Scientist: The starting design is a nanobody against a PTS EIIA type-2 domain-containing protein from Trichococcus flocculiformis.

Target: MDTEVPVIKIDRLVSPDDLAQKIYAVEKDQYNIKYLTNENISYHLVNLKGQMGYFDYVEEIMSYLSRRYRLSEDILDRFVEKEERHTMIYENKVAFPHLTDPNINKLVFVLGNITMANRNDAFSLMLFLVTPEQISEQQERILMQVYDFVFKVINDTSLIDDLKKVDDVQGLIEMLEKRGTK

Starting nanobody: QVQLVESGGGLVQAGGSLRLSCAASRRVDDFFNVAWFRQAPGKEREFVAKIMWDLGVTTYGDSVKGRFTISRDNAEYLVYLQMDSLKPEDTAVYYCAAVRNIRFGRLVEDFDYWGQGTQVTVSS

Folding the sequences together gives this model.
Amino acid sequence: MDTEVPVIKIDRLVSPDDLAQKIYAVEKDQYNIKYLTNENISYHLVNLKGQMGYFDYVEEIMSYLSRRYRLSEDILDRFVEKEERHTMIYENKVAFPHLTDPNINKLVFVLGNITMANRNDAFSLMLFLVTPEQISEQQERILMQVYDFVFKVINDTSLIDDLKKVDDVQGLIEMLEKRGTK
Amino acid sequence: QVQLVESGGGLVQAGGSLRLSCAASRRVDDFFNVAWFRQAPGKEREFVAKIMWDLGVTTYGDSVKGRFTISRDNAEYLVYLQMDSLKPEDTAVYYCAAVRNIRFGRLVEDFDYWGQGTQVTVSS
Repeated sequence: MDTEVPVIKIDRLVSPDDLAQKIYAVEKDQYNIKYLTNENISYHLVNLKGQMGYFDYVEEIMSYLSRRYRLSEDILDRFVEKEERHTMIYENKVAFPHLTDPNINKLVFVLGNITMANRNDAFSLMLFLVTPEQISEQQERILMQVYDFVFKVINDTSLIDDLKKVDDVQGLIEMLEKRGTK
Repeated sequence: QVQLVESGGGLVQAGGSLRLSCAASRRVDDFFNVAWFRQAPGKEREFVAKIMWDLGVTTYGDSVKGRFTISRDNAEYLVYLQMDSLKPEDTAVYYCAAVRNIRFGRLVEDFDYWGQGTQVTVSS
């Protein structure tokens, strides 16, 4: 995973456990994506350029993730089916597409920053989550922290604005993990 | 108010299988977590398995990993516990439990709604 990237240390990361402090890689690609991973979770920060529809943004994130994970071939169809039952776009214009995949073994959490969003768009921030179908107790604690964080963001426009300013994964992780400092 | 009713308990020989069902009196929403707990005589209530309704993600207690499977029927709002390779140590009253807040963990106090329990007896 290590290519022409600066190493971003997470020496202040307050994770659900000590194992989340291990940093494997920081990577740039054509979307200026930063990411950090350990055995339980991968965090990604993705700038979503252009004016696209909701499903197009999700498909772009899934395409990005398919270069790193062997996502099931039907994952997009499963997302569409879930979205049609209950939309995953929330009142403060946060999209939180989230589902399982049988082919991954760690949580994958993506902050999608929509840099060209129109104020009339249905959302301006995307928090994307894919999980294994079965998770460990450690992964469950992280998942609960992710959900707690996401729903705080959905209910607080100042957190939405703060997330849109995050420029690295360390900042995302610190906002997620602030249970011990707040 | 949600009421939970377990069914499917009974007597089975070691190595056998049973499937428990948990039915809710009301429809659950996407943020409802459902778990199975069990209590053997003289022991504390023990976490067995949990499914997060929204995601369908499952977790298991160490003593049942690989032998028990929790699943759901989205259309019928039912939760199942498939118990395979049963051992005498699995003998207990099995309780279905639920909570609407996804922030709760695996402890008895994390769940707001409880069924009355169904007896599972595994003979040697």

With residues numbered sequentially along each chain, how does it sit?

Colleague: These structures and changes in binding are all predictions, not measurements. The binder's CDR2 lies across target strand residues His98 to Thr100 and pairs backbones with the loop at Glu133 and Ile135. CDR1 and CDR3 meet a helical face running from Glu137 to Phe151.

Scientist: Is the mutant with tyrosine in place of the binder's Asp54 predicted to bind more strongly or more weakly?

Colleague: Far more weakly. Asp54, in CDR2, forms a salt bridge with target Lys82 and a hydrogen bond with His98. Tyrosine removes the charge and adds bulk, which may be why no reliable pose emerges.

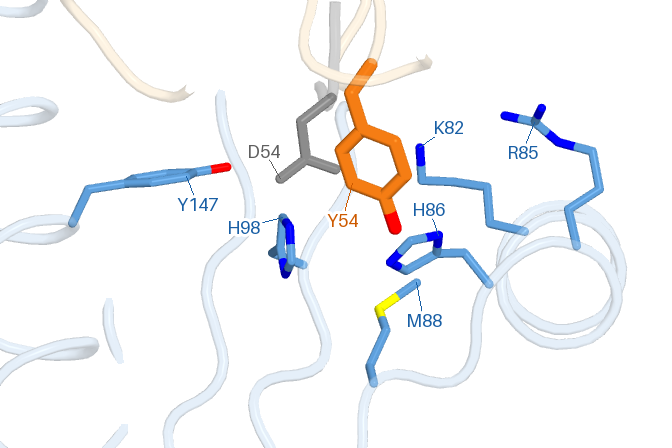
Tyrosine in place of Asp54 near target Lys82, His98 and Tyr147, with the old side chain gray, the new one orange and target residues blue. Each close-up shows one of several predicted models, with close polar atoms joined by dashes; some don't hold up in repeat predictions, and the text doesn't count them.

Scientist: Does leucine in place of Asp30 gain or lose predicted affinity?

Colleague: Neither; it is about unchanged. Neither side chain holds a consistent target contact from this CDR1 position. The starting sequence remains our working design.

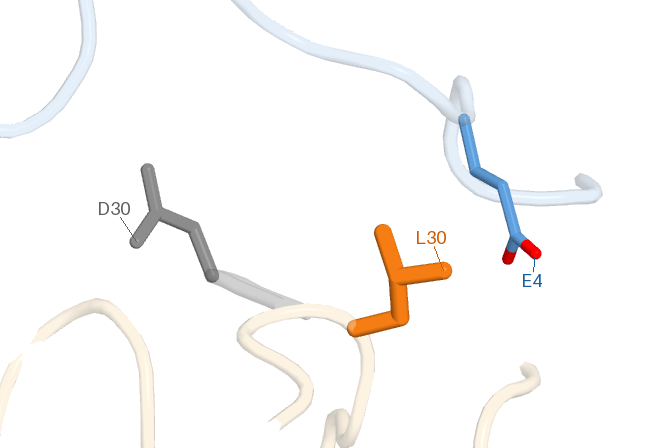
Leucine in place of Asp30 near target Glu4, with the old binder laid onto the new pose.

Scientist: What is expected from arginine in place of Met52, with threonine in place of Val57?

Colleague: Binding is likely to be greatly impaired. These CDR2 residues rest against target Leu143 and Ile135 respectively, and the mutant cannot be placed with confidence. Polar groups may suit those hydrophobic neighbours poorly, though either replacement could be responsible.

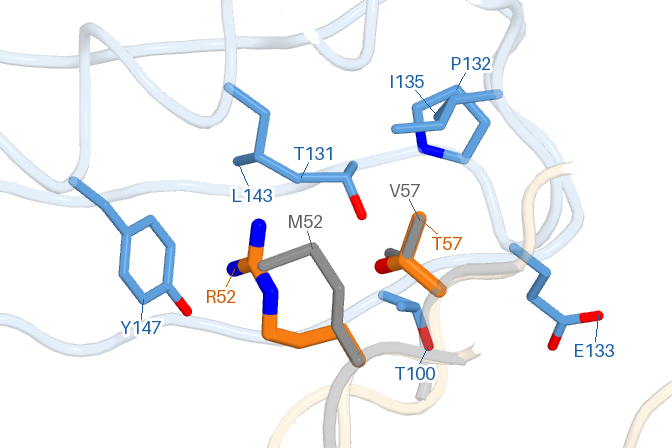
Arginine in place of Met52 and threonine in place of Val57, laid onto the earlier pose near target Ile135 and Leu143.

Scientist: Will glutamine in place of Asp54 loosen the modelled binding?

Colleague: Yes, it binds less tightly. The backbone hydrogen bond to target Lys82 survives, but the salt bridge and His98 contacts disappear. A neutral amide seems a poor substitute for a carboxylate here.

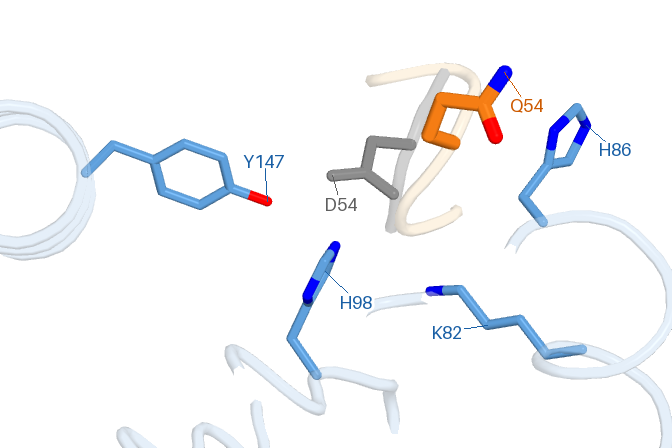
Glutamine in place of Asp54 near target Lys82 and His98.

Scientist: Is predicted binding diminished by leucine in place of Ile102, with glycine in place of Arg106?

Colleague: Yes, diminished. In CDR3, Leu102 keeps target Phe151 and adds Tyr147, but glycine gives up the arginine's salt bridges to Glu137 and Glu140. That loss is the likelier cause, although the replacements are not separated.

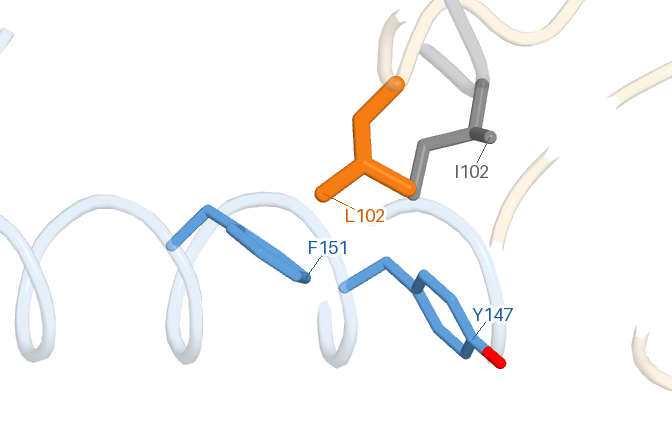
Leucine in place of Ile102 near target Tyr147 and Phe151.

Scientist: Does asparagine in place of Phe104 make a stronger or weaker predicted binder?

Colleague: A weaker one, with an uncertain pose. This CDR3 ring only grazes target Met144, so its contacts do little to explain the result.

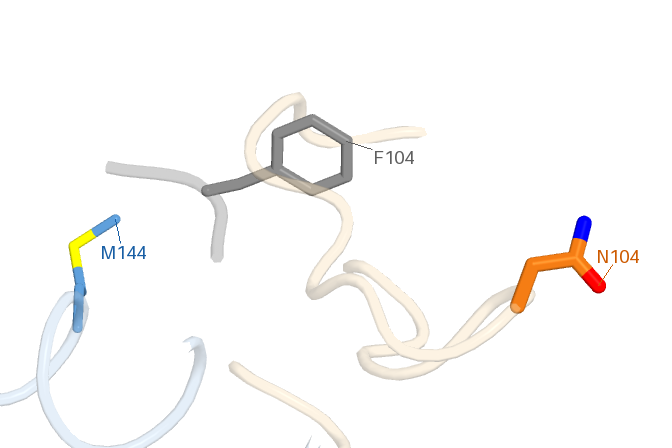
Asparagine in place of Phe104, laid onto the earlier pose near target Met144.

Scientist: With glutamate in place of Asp54, does computed affinity rise or fall?

Colleague: It rises, and this becomes the working design. Glutamate retains the salt bridge to target Lys82 and the hydrogen bond to His98. The backbone bond to Lys82 goes, while binder Thr59 gains one to the backbone of target Ile135. The longer acid may let CDR2 settle better, and the contrast with similarly sized glutamine points to the importance of charge.

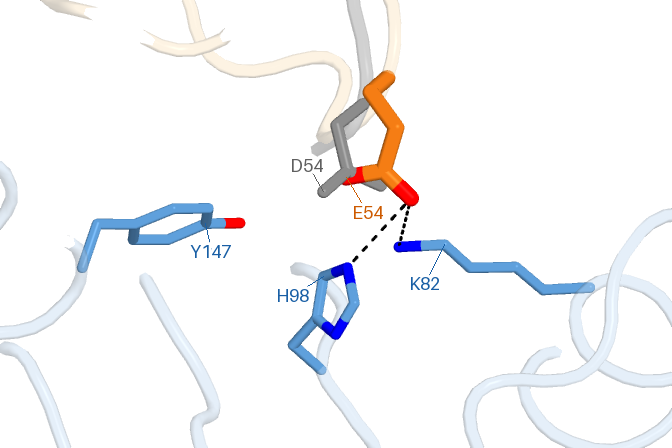
Glutamate in place of Asp54 near target Lys82, His98 and Tyr147.

Scientist: What is the expected outcome of alanine in place of Glu54, with proline in place of Gly105?

Colleague: Probably much poorer binding, and no dependable pose. Alanine cannot pair with target Lys82 or His98, which fits the other neutral residues tried there. Proline could also distort CDR3, where glycine only brushes target Glu140.

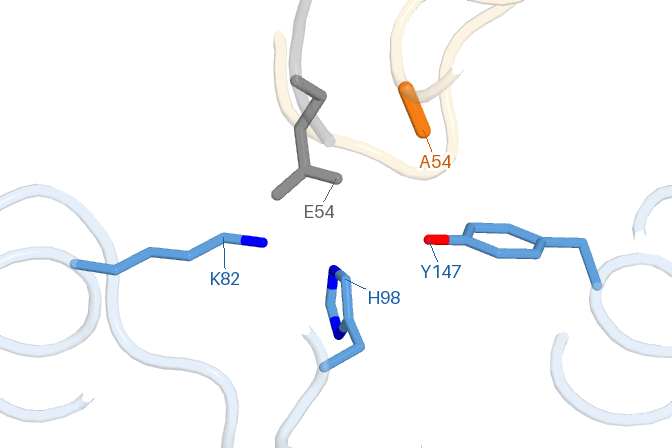
Alanine in place of Glu54 near target Lys82, His98 and Tyr147.

Scientist: Is the target predicted to be held less tightly with glutamine in place of Leu55 and valine in place of Ile102?

Colleague: Yes, far less tightly, and the pose is unresolved. Leu55, in CDR2, nestles among target His98, Leu99, Leu143 and Tyr147, a largely hydrophobic site likely to disfavor an amide. Valine also shortens the side chain meeting Phe151, so both may contribute.

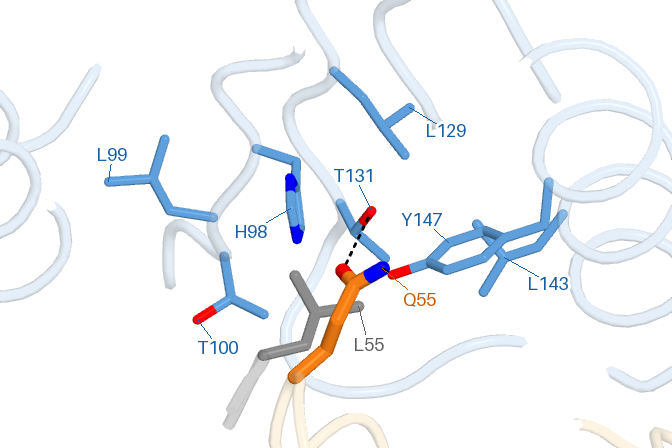
Glutamine in place of Leu55 near target His98, Leu99, Leu143 and Tyr147.

Scientist: Does valine in place of both Leu55 and Thr59 diminish the modelled binding?

Colleague: Yes, severely, leaving no trustworthy pose. Valine has less reach than leucine toward target Leu143 and Tyr147. At 59 it lacks the hydroxyl that probably bonds to the Ile135 backbone. Either loss could matter.

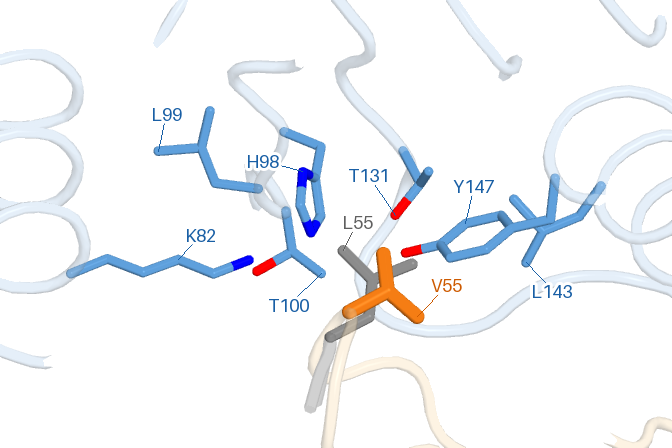
Valine in place of Leu55 near target His98, Leu99, Leu143 and Tyr147.

Scientist: Is predicted binding stronger or weaker with tyrosine in place of Met52 and alanine in place of Gly105?

Colleague: Stronger, and both enter the working design. Where methionine meets target Leu143, tyrosine instead lies against Glu140 and Met144 and hydrogen-bonds to Glu140. Ala105, like glycine, only skims Glu140. Binder Ile102 also shifts from Phe151 toward Met144. The new hydrogen bond is a plausible cause, but alanine may help by stiffening CDR3.

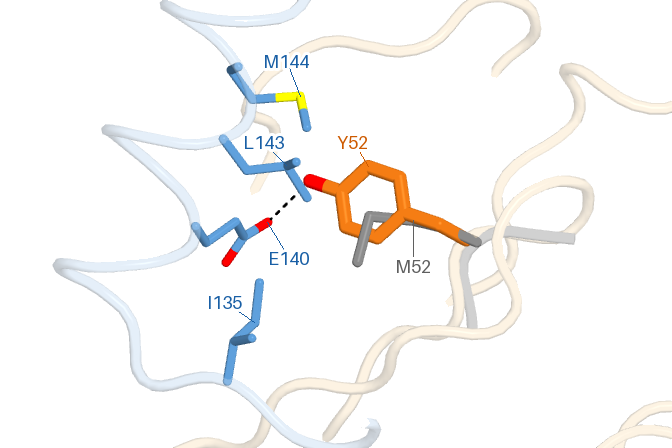
Tyrosine in place of Met52 near target Ile135, Glu140, Leu143 and Met144.

Scientist: Is affinity expected to be gained or lost with tyrosine in place of Asp30 and valine in place of Leu55?

Colleague: Lost, by a large margin. Asp30 only just reaches target His86, and tyrosine finds no lasting partner. Val55 keeps His98 and Leu99 but loses Thr100, Leu143 and Tyr147. Since position 30 tolerated leucine earlier, an underfilled site at 55 is the likelier explanation.

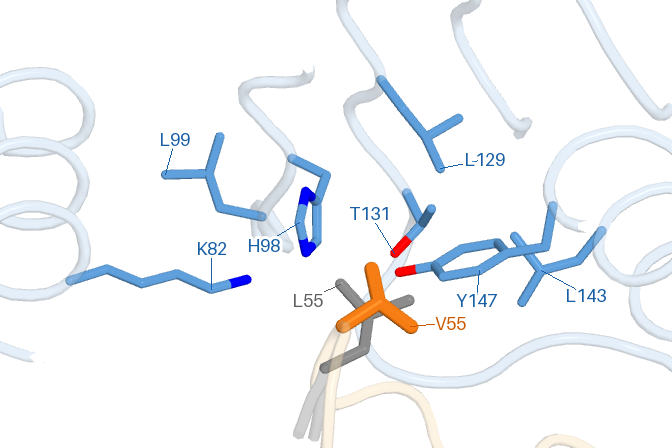
Valine in place of Leu55 near target His98, Leu99, Leu143 and Tyr147.

Scientist: What is the forecast for lysine in place of Thr58, with valine in place of Ile102?

Colleague: Likely impaired binding. Lysine preserves CDR2's backbone pairing with target Glu133 and Ile135 but loses threonine's extra hydrogen bond to the Glu133 backbone. Val102 keeps Tyr147 and loses Met144. Binder Arg72 also comes near target Arg85, a possible repulsion. No single cause is isolated.

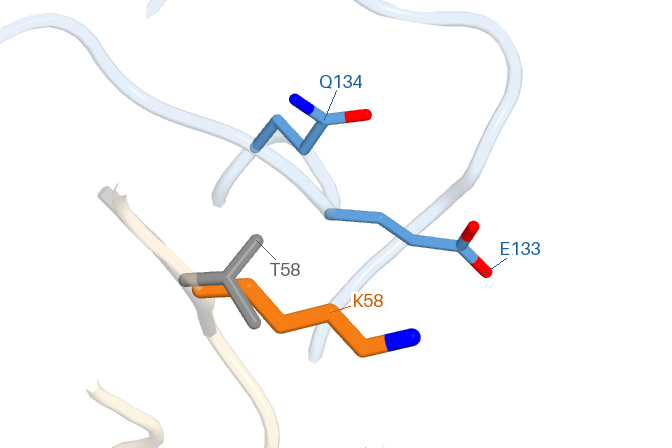
Lysine in place of Thr58 near target Glu133 and Gln134.

Scientist: Will modelled binding be less tight with phenylalanine in place of Tyr52 and lysine in place of Arg106?

Colleague: Yes, less tight. Phenylalanine contacts target Leu143, Met144 and Tyr147 but has no hydroxyl for Glu140. Lysine keeps the salt bridge to Glu137 and loses the one to Glu140. Both replacements abandon the same acid, suggesting it is an important anchor.

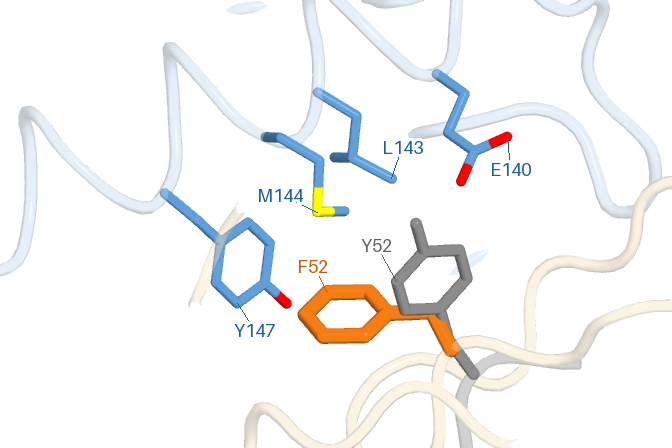
Phenylalanine in place of Tyr52 near target Glu140, Leu143, Met144 and Tyr147.

Scientist: Is computed binding reduced by methionine in place of Lys50, with proline in place of Ile102?

Colleague: Yes, reduced. Methionine trades a CDR2 salt bridge with target Glu140 for a faint touch, while proline withdraws from Met144 and Tyr147. Either the missing charge or the lost hydrophobic contact could account for it.

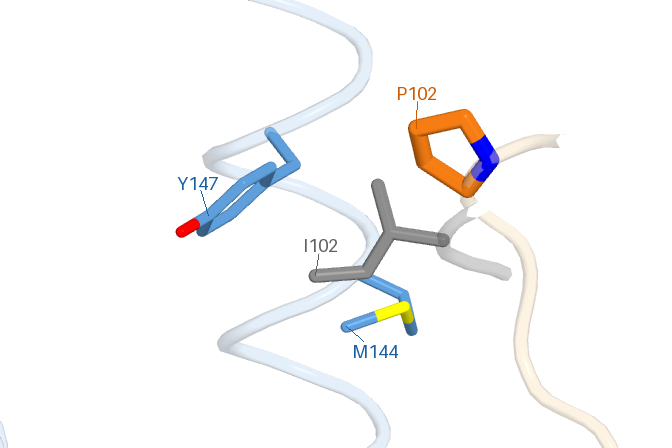
Proline in place of Ile102 near target Met144 and Tyr147.

Scientist: Do isoleucine in place of Val28 and alanine in place of Asn33 give a stronger or weaker predicted binder?

Colleague: A stronger one, so the working design takes both. Neither CDR1 position engages the target consistently, before or after. However, binder Phe32 now meets target Met144 and Tyr147, and Ile102 exchanges Met144 for Phe151. The benefit may be indirect, through loop shape.

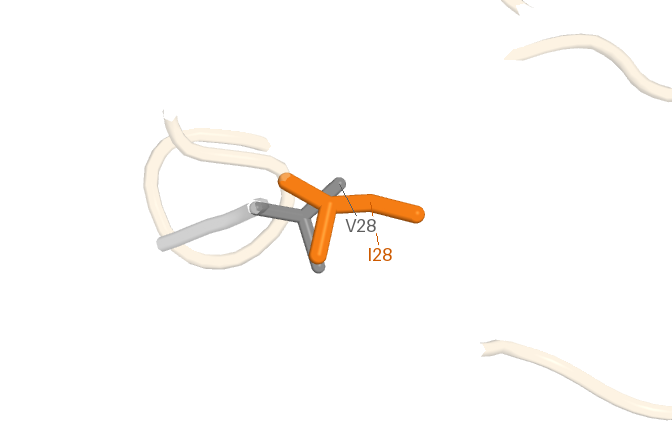
Isoleucine in place of Val28, with no target residue close enough to be drawn.

Scientist: Does leucine in place of Phe32 gain or lose modelled affinity?

Colleague: It gains affinity and is kept. The CDR1 ring lies against target Met144 and Tyr147, whereas leucine only grazes Met144. Binder Ile102 adds contact with Asp148, so the smaller residue may give CDR3 room, though the contacts do not fully explain the gain.

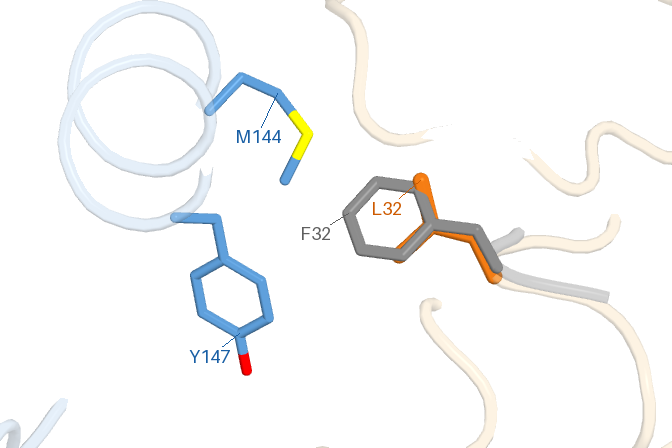
Leucine in place of Phe32 near target Met144 and Tyr147.

Scientist: Which design is best overall?

Colleague: That last mutant, carrying Ile28, Leu32, Ala33, Tyr52, Glu54 and Ala105. It is predicted to bind far better than the start, with a confidently modelled interface.

Final nanobody: QVQLVESGGGLVQAGGSLRLSCAASRRIDDFLAVAWFRQAPGKEREFVAKIYWELGVTTYGDSVKGRFTISRDNAEYLVYLQMDSLKPEDTAVYYCAAVRNIRFARLVEDFDYWGQGTQVTVSS

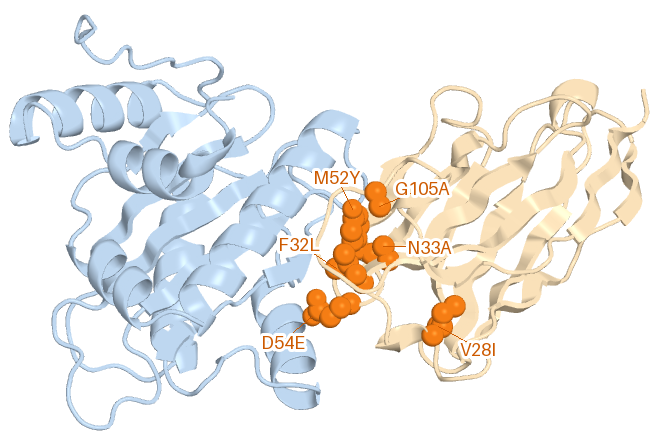
The final complex, with the target pale blue, the binder pale orange and side chains that differ from the start as orange spheres.

Scientist: So what does this target want from a binder?

Colleague: The predictions favor an acid at binder position 54, preferably glutamate, facing target Lys82 and His98. They favor leucine at 55, filling the site between the target's strand and helix. Target Glu140 appears best served by Lys50, Tyr52 and Arg106, with the arginine also bridging to Glu137. Thr58 and Thr59 bond to the target's loop backbone, flanked by Val57 and Tyr60, while hydrophobic Ile102 and Phe104 cover the helical face. In this setting, leucine is preferred to phenylalanine at 32.

The predictions argue against neutral residues at 54 and a polar asparagine at 104. They also disfavor shorter or polar side chains at 55, trimming Ile102 and removing Glu140's partners, although that evidence comes from paired replacements.